The target was bacterial shikimate kinase.

Target sequence: MIILLNGSINSGKSTVAKILKARIGNTAVVEIDTLSEFIDWIPLEESIPINLENAASVTKNLTKRGINVILPYPLSKKDYDFLINDFETLNQKIHVVTLSPELEVALNNRGQRELDDWERDRIKYHYEQGVNCPSFGVIIDNSRQTPQETVNQILDYIK

Starting binder sequence: MQVLTERDKAELRSYLRRQLRAIKRGEPTGMSPARMYQFLANIARNYVLDAELKALIAEIAEKYLAGTEDEAEVARLVREN

The predicted pose of the binder on its target:
Amino acid sequence: MIILLNGSINSGKSTVAKILKARIGNTAVVEIDTLSEFIDWIPLEESIPINLENAASVTKNLTKRGINVILPYPLSKKDYDFLINDFETLNQKIHVVTLSPELEVALNNRGQRELDDWERDRIKYHYEQGVNCPSFGVIIDNSRQTPQETVNQILDYIK
Amino acid sequence: MQVLTERDKAELRSYLRRQLRAIKRGEPTGMSPARMYQFLANIARNYVLDAELKALIAEIAEKYLAGTEDEAEVARLVREN
């Protein structure tokens, strides 16, 4: 199966993905942003389509071998459409889950990481673009959840 | 050389500041010295940089690549940018 784990920067995707991987077993987390390490740095808007295409190829390879895949990434509608269309021919169950904390919770670092002004502006941009409230998949408000509570809700949903 | 938008410069500045902070604290950067050289040199070769970006790149090279030919080459690339 494939789990698209959507949400803004600082929504808790990385922590939730790690716990969720351990609970499911035989699962890979494909961190799309680390795929930029294959190439020299380019501006973010130029790297996004390259990294998504590479992530889709890695996901198809892993699922062919019976390995489940979690893809934590902030999904625009365009990014979602690309991935769903590219996975169309796979015989795989696809779950789409959005972590949607209140904006103030995301901006206040959830107590885990210092944010600079660019990172705060990027979070606000994601909320303005509706990354936190997509028309696709399920939406989880994890503002007042532990990561374990969020994972339990995801597991109940994907059963 | 490519001209960066203000948004792209802000993104790059944020990334370089995080790398420099990790170096100053002795925390992992996620890059070997060789990989850091390639990263800094690529940016200095390919993009028009403002004074702040140049200063960040130069300081990272000084602290992370200290006493190497790679440090000297990054300094040259920044100076010539």
């Amino acid at each position: 199966m494939i789990i698209l784990l959507n949400g803004s920067i600082n929504s808790g995707k990385s922590t939730v993905a790690k716990i969720l991987k351990a609970r499911i077993g035989n699962t890979a987390v494909v961190e799309i942003d680390t795929l930029s390490e294959f190439i020299d740095w380019i501006p973010l808007e130029e790297s996004i389509p390259i990294n998504l295409e590479n992530a889709a190829s890695v996901t198809k390879n892993l699922t062919k071998r019976g390995i489940n895949v979690i893809l934590p990434y902030p999904l625009s509608k365009k990014d979602y459409d690309f991935l769903i269309n590219d996975f169309e021919t796979l015989n795989q169950k696809i779950h789409v889950v959005t972590l949607s904390p209140e904006l103030e919770v995301a901006l206040n670092n959830r107590g885990q990481r210092e944010l600079d002004d660019w990172e705060r502006d990027r979070i606000k941009y994601h909320y303005e673009q509706g990354v936190n409230c997509p028309s696709f998949g399920v939406i989880i408000d994890n503002s007042r959840q532990t990561p374990q509570e969020t994972v339990n809700q995801i597991l109940d949903y994907i059963k | 050389m490519q001209v960066l938008t203000e948004r792209d410069k802000a993104e790059l500045r944020s990334y370089l500041r995080r790398q420099l902070r990790a170096i100053k604290r002795g925390e992992p950067t996620g890059m070997s010295p060789a990989r850091m050289y390639q990263f800094l040199a690529n940016i200095a070769r390919n993009y028009v940089l403002d004074a702040e970006l140049k200063a960040l790149i130069a300081e990272i090279a000084e602290k992370y690549l200290a006493g190497t030919e790679d440090e000297a080459e990054v300094a040259r690339l920044v100076r010539e940018n």

Every structure and binding effect described here was predicted by computation, not measured.

Trial 1 made the substitution p.Leu4Tyr in the binder's N-terminal loop, where leucine rested against target Trp41. The result was a large predicted loss, and the starting design remained the parent. No reliable complex emerged, perhaps because tyrosine was too bulky to fit beside the indole ring.

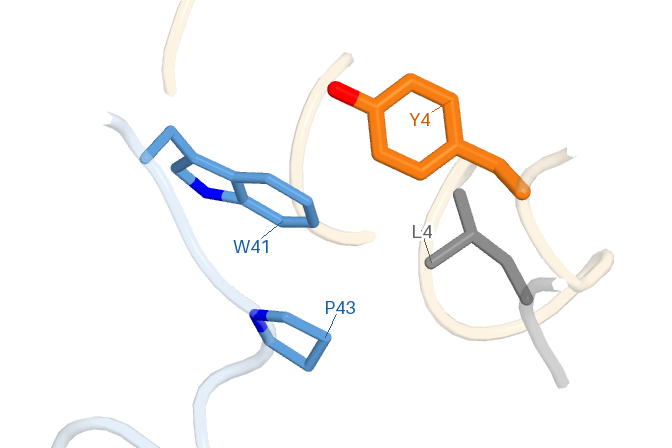
Binder substitution p.Leu4Tyr, with the old side chain gray, the new one orange, and target Trp41 and Pro43 blue. The close-ups each come from a single predicted structure, whose polar contacts are dashed; the discussion ignores those that don't recur across predictions.

In trial 2, p.Ala10Pro replaced a helix 1 alanine that only grazed target Trp118. Predicted affinity was far lower, and the parent was kept. The variant had no dependable placement; proline lacks a backbone amide hydrogen and probably disrupted the helix.

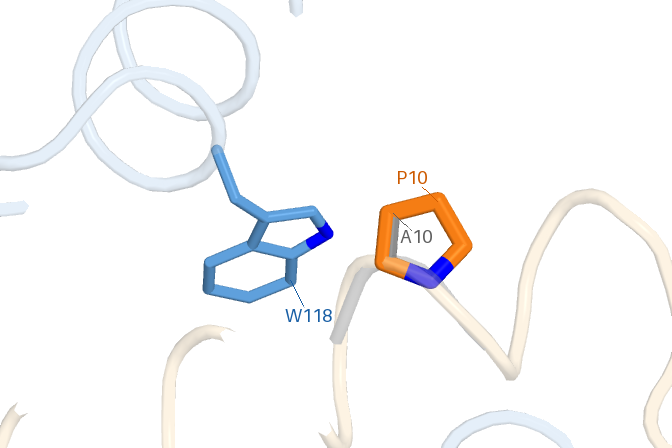
The p.Ala10Pro site beside target Trp118.

Trial 3 tested p.Arg7Ala in helix 1. The arginine lay against target Tyr125 and near the like-charged Arg122. The substitution was predicted to be tolerated but was not carried forward. Ala7 just brushed target Trp118, and relief from repulsion may have offset the lost packing.

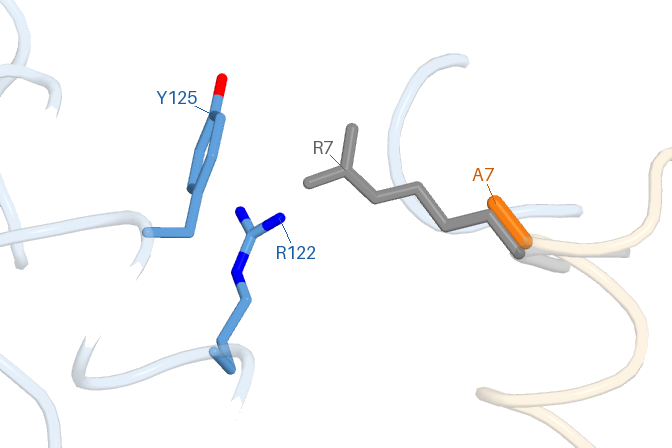
Substitution p.Arg7Ala with target Arg122 and Tyr125.

Trial 4 introduced p.Asn42Ser in helix 2, where asparagine touched target Asp40 and hydrogen-bonded to the Trp41 backbone. This gave a predicted gain and became the parent. Ser42 still touched Asp40, but the backbone bond disappeared, as did one from binder Arg35 to the target Glu37 backbone. A smaller side chain may have fitted more easily, though the contacts did not explain the gain.

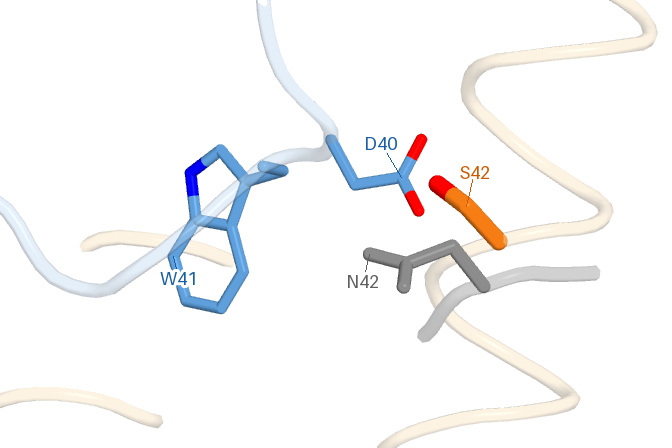
Substitution p.Asn42Ser with target Asp40 and Trp41.

In trial 5, p.Asn46Gln lengthened a helix 2 side chain in marginal contact with target Asp40. Predicted affinity was lower than the parent's, so Asn46 stayed. Gln46 was equally peripheral, while binder Ser42 gained a hydrogen bond to Asp40. Neither observation accounted for the loss.

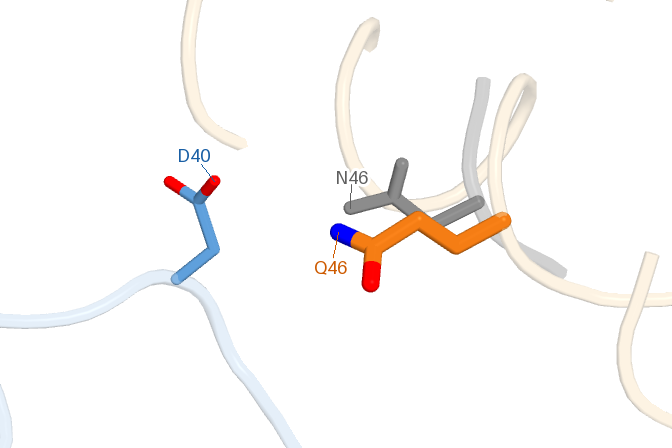
The p.Asn46Gln site beside target Asp40.

Trial 6 made p.Arg35Ala in helix 2, removing an arginine that leaned on target Glu37. It was predicted to be severely damaging and was dropped. No credible bound arrangement was found. The acidic stretch around target Glu37 and Asp40 probably favored arginine's reach and positive charge.

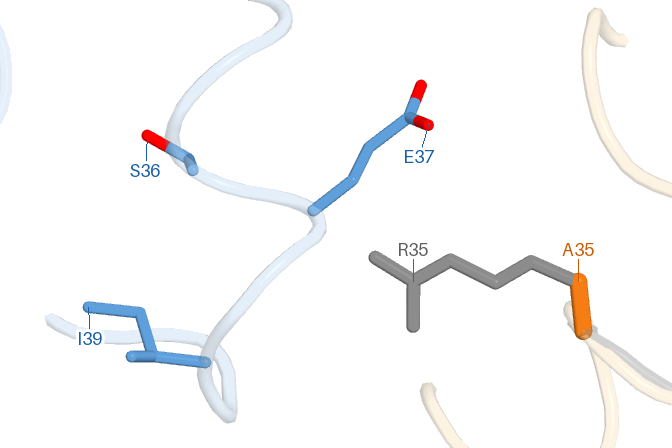
Substitution p.Arg35Ala overlaid on the parent's pose, with target Ser36, Glu37 and Ile39.

Trial 7 tested p.Tyr47Met in the loop after helix 2. The tyrosine packed against target Trp41 and Pro43 and hydrogen-bonded to the Trp41 backbone. A large predicted loss left the parent in place. The variant could not be positioned reliably, plausibly because methionine offered neither a flat ring for packing nor a hydroxyl for hydrogen bonding.

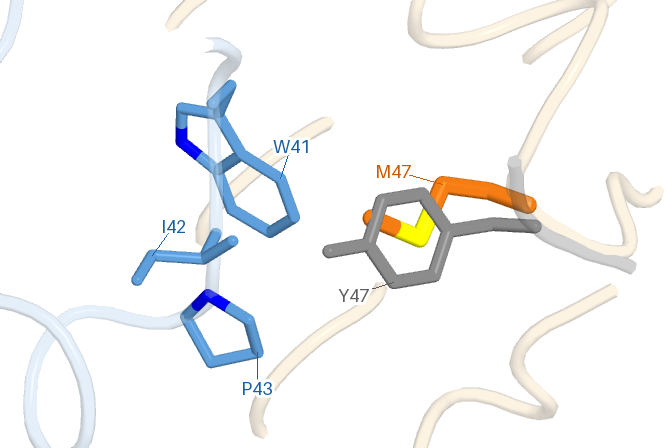
Substitution p.Tyr47Met with target Trp41, Ile42 and Pro43.

In trial 8, p.Leu12Ile altered a helix 1 residue that sat against target Trp41. Predicted affinity was lower, and leucine was retained. Ile12 still met Trp41, and hydrogen bonds appeared from binder Ser42 to the Trp41 backbone and from binder Asn46 to target Asp40. These contacts left the loss unexplained, although isoleucine's branching near the backbone may have suited the helix less well.

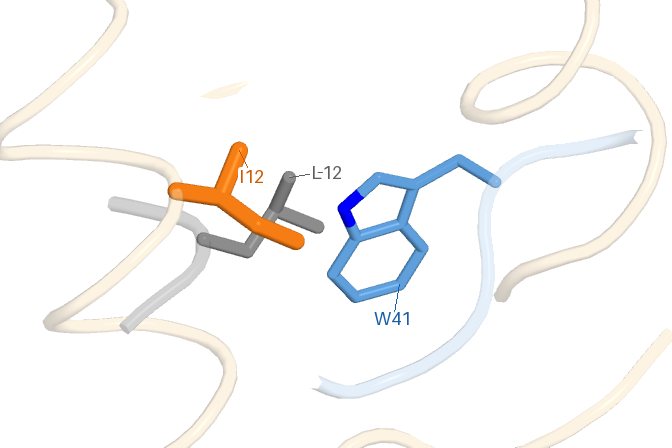
The p.Leu12Ile site beside target Trp41.

Trial 9 reversed a charge in helix 1 with p.Arg18Asp. The arginine formed salt bridges with target Asp116 and Glu119 and also packed against the latter. Predicted affinity was much lower, and the variant was discarded. It had no convincing binding mode, most likely because a carboxylate now faced an acidic patch, turning attraction into repulsion.

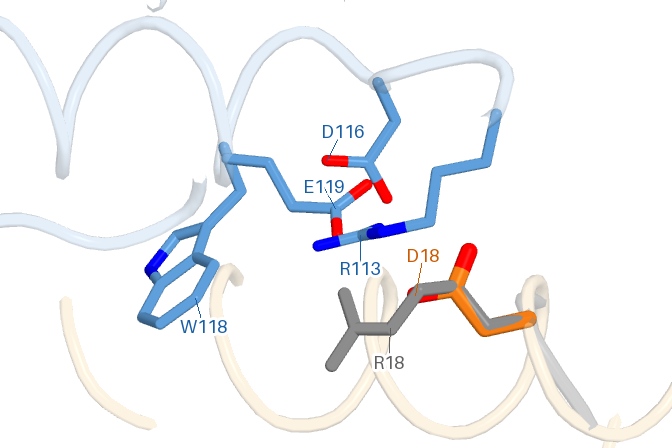
Substitution p.Arg18Asp overlaid on the parent's pose, with target Arg113, Asp116, Trp118 and Glu119.

Trial 10 made p.Arg25Asn farther along helix 1, where arginine formed a salt bridge with target Glu114. Predicted affinity was essentially unchanged, and the parent stood. Asn25 had no lasting target contact, while binder Arg35 regained its hydrogen bond to the target Glu37 backbone. The salt bridge may have contributed little, or the recovered bond may have compensated.

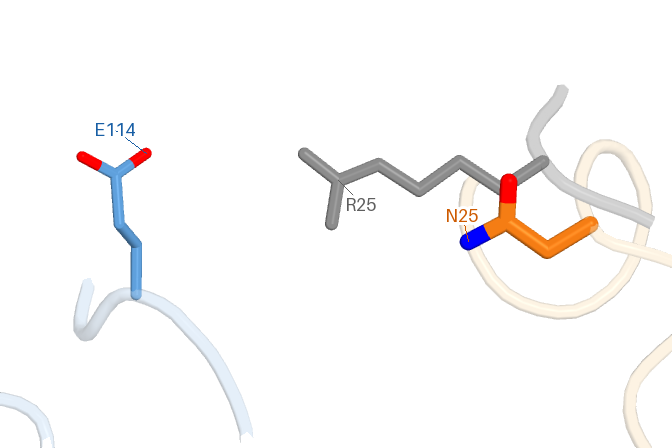
The p.Arg25Asn site with target Glu114.

In trial 11, p.Arg35Val replaced the helix 2 arginine lying against target Glu37. The predicted loss was large, so Arg35 remained. As with alanine, no trustworthy complex resulted, suggesting that a short nonpolar side chain could not stand in for a long cationic one.

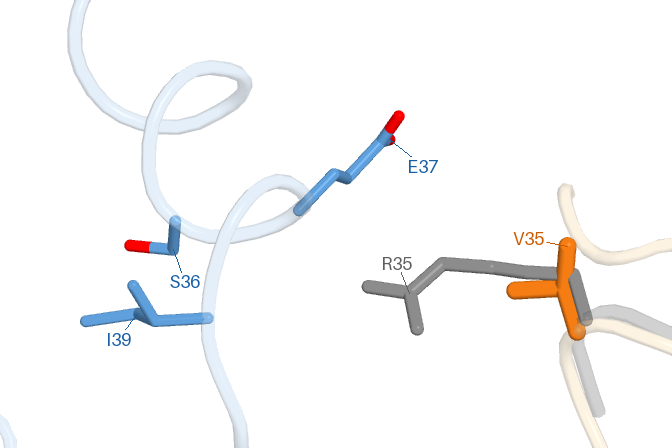
Substitution p.Arg35Val with target Ser36, Glu37 and Ile39.

Trial 12 introduced p.Ser42Asp at the helix 2 serine touching target Asp40. This was predicted to be highly damaging, and serine was kept. The binder's placement became uncertain. Because the similarly sized but neutral asparagine had supported a modelled complex, repulsion from Asp40 was a likelier cause than size alone.

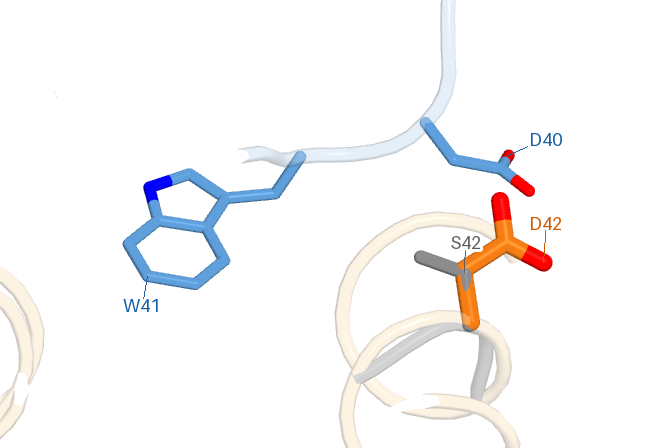
Substitution p.Ser42Asp overlaid on the parent's pose, with target Asp40 and Trp41.

Trial 13 tested p.Ile23Val at a helix 1 position without persistent target contacts. There was no appreciable predicted gain or loss, and the substitution was not adopted. Valine likewise stayed clear of the target, which probably made the missing carbon unimportant.

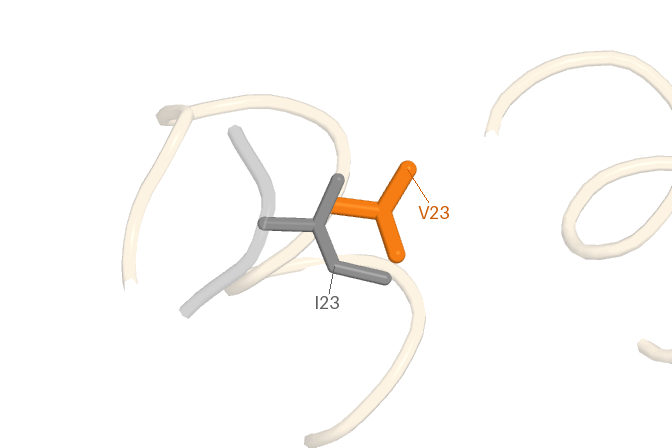
The p.Ile23Val site, with no target residue near enough to be drawn.

In trial 14, p.Ser14Met changed a helix 1 serine that hydrogen-bonded to target Asp116 and nestled against Trp118. Predicted affinity was far lower, leaving the parent unchanged. No well-defined complex was obtained. Methionine lacked the hydroxyl and may also have been too long for this close approach.

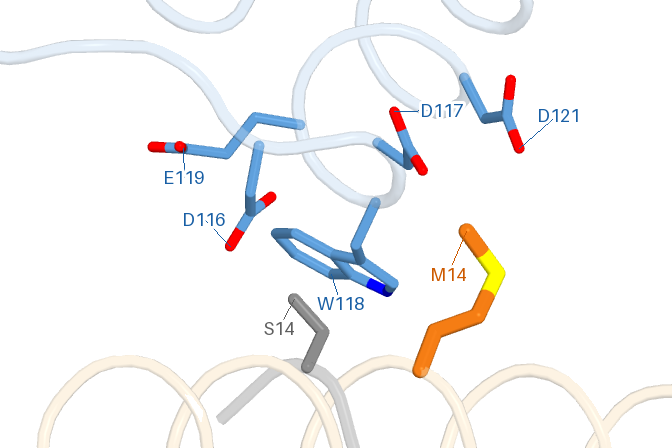
Substitution p.Ser14Met with target Asp116, Asp117, Trp118, Glu119 and Asp121.

Trial 15 made p.Gln2Arg in the N-terminal loop, where glutamine had no regular partner on the target. It was predicted to be advantageous and joined Ser42 in the parent. Arg2 lay against target Pro43 and formed a salt bridge with Glu46. Its long, positively charged side chain apparently extended the interface to a free carboxylate.

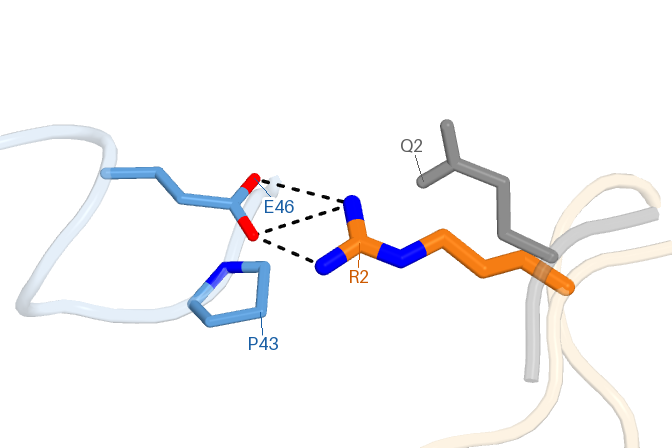
Substitution p.Gln2Arg with target Pro43 and Glu46.

Trial 16 introduced p.Gln19Lys at a helix 1 glutamine that made no sustained target contact. Predicted affinity was higher, and the substitution was kept. Lys19 formed a salt bridge with target Glu37. Binder Tyr15 also gained packing and a hydrogen bond with Glu37, and binder Glu11 came against target Trp41. The new charge pair may have helped seat helix 1 more snugly.

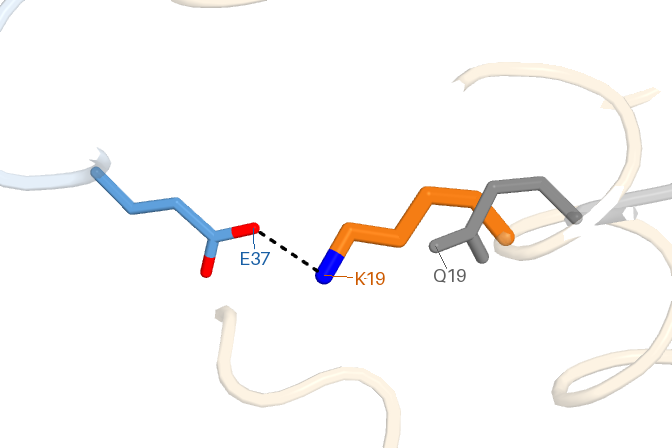
The p.Gln19Lys site beside target Glu37.

The best design carried p.Gln2Arg, p.Gln19Lys and p.Asn42Ser. It showed a large predicted gain over the start, and its interface was modelled with confidence.

Final binder sequence: MRVLTERDKAELRSYLRRKLRAIKRGEPTGMSPARMYQFLASIARNYVLDAELKALIAEIAEKYLAGTEDEAEVARLVREN

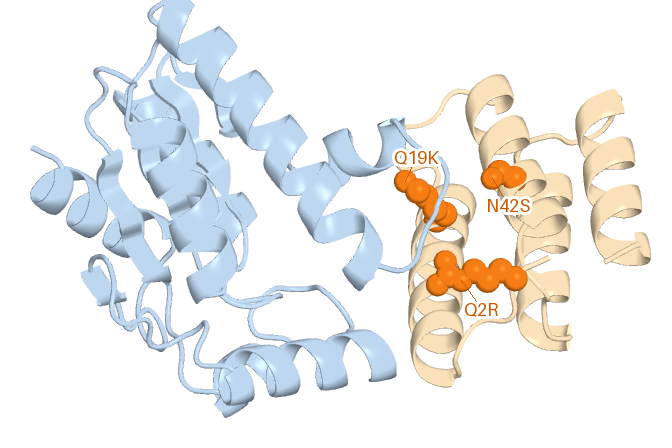
The whole final complex, with the target pale blue, the binder pale orange and the side chains that differ from the start as orange spheres.

Overall, the predictions favored a binder that enclosed target Trp41 in closely fitting hydrophobic side chains. In the final model these were Leu4, Leu12, Phe39, Ile43 and Tyr47, and the trials supported leucine at positions 4 and 12 and a hydrogen-bonding aromatic at 47. Binder Glu11, never varied, spanned target Trp41, Pro43, Leu44 and Trp118. Small, neutral, polar serine was preferred at binder position 14, by target Asp116 and Trp118, and at 42, by target Asp40.

Around this core, the predictions favored long, positive binder side chains facing target carboxylates: Arg2 at Glu46, Arg18 at Asp116 and Glu119, Lys19 at Glu37, and Arg35, which in the final model paired with Asp40. Binder positions 7, 23 and 25 tolerated the substitutions tried. The changes predicted to be most harmful were aspartate at 18 or 42, proline within helix 1, added bulk at 4 or 14, a short nonpolar residue at 35, and loss of the tyrosine at 47.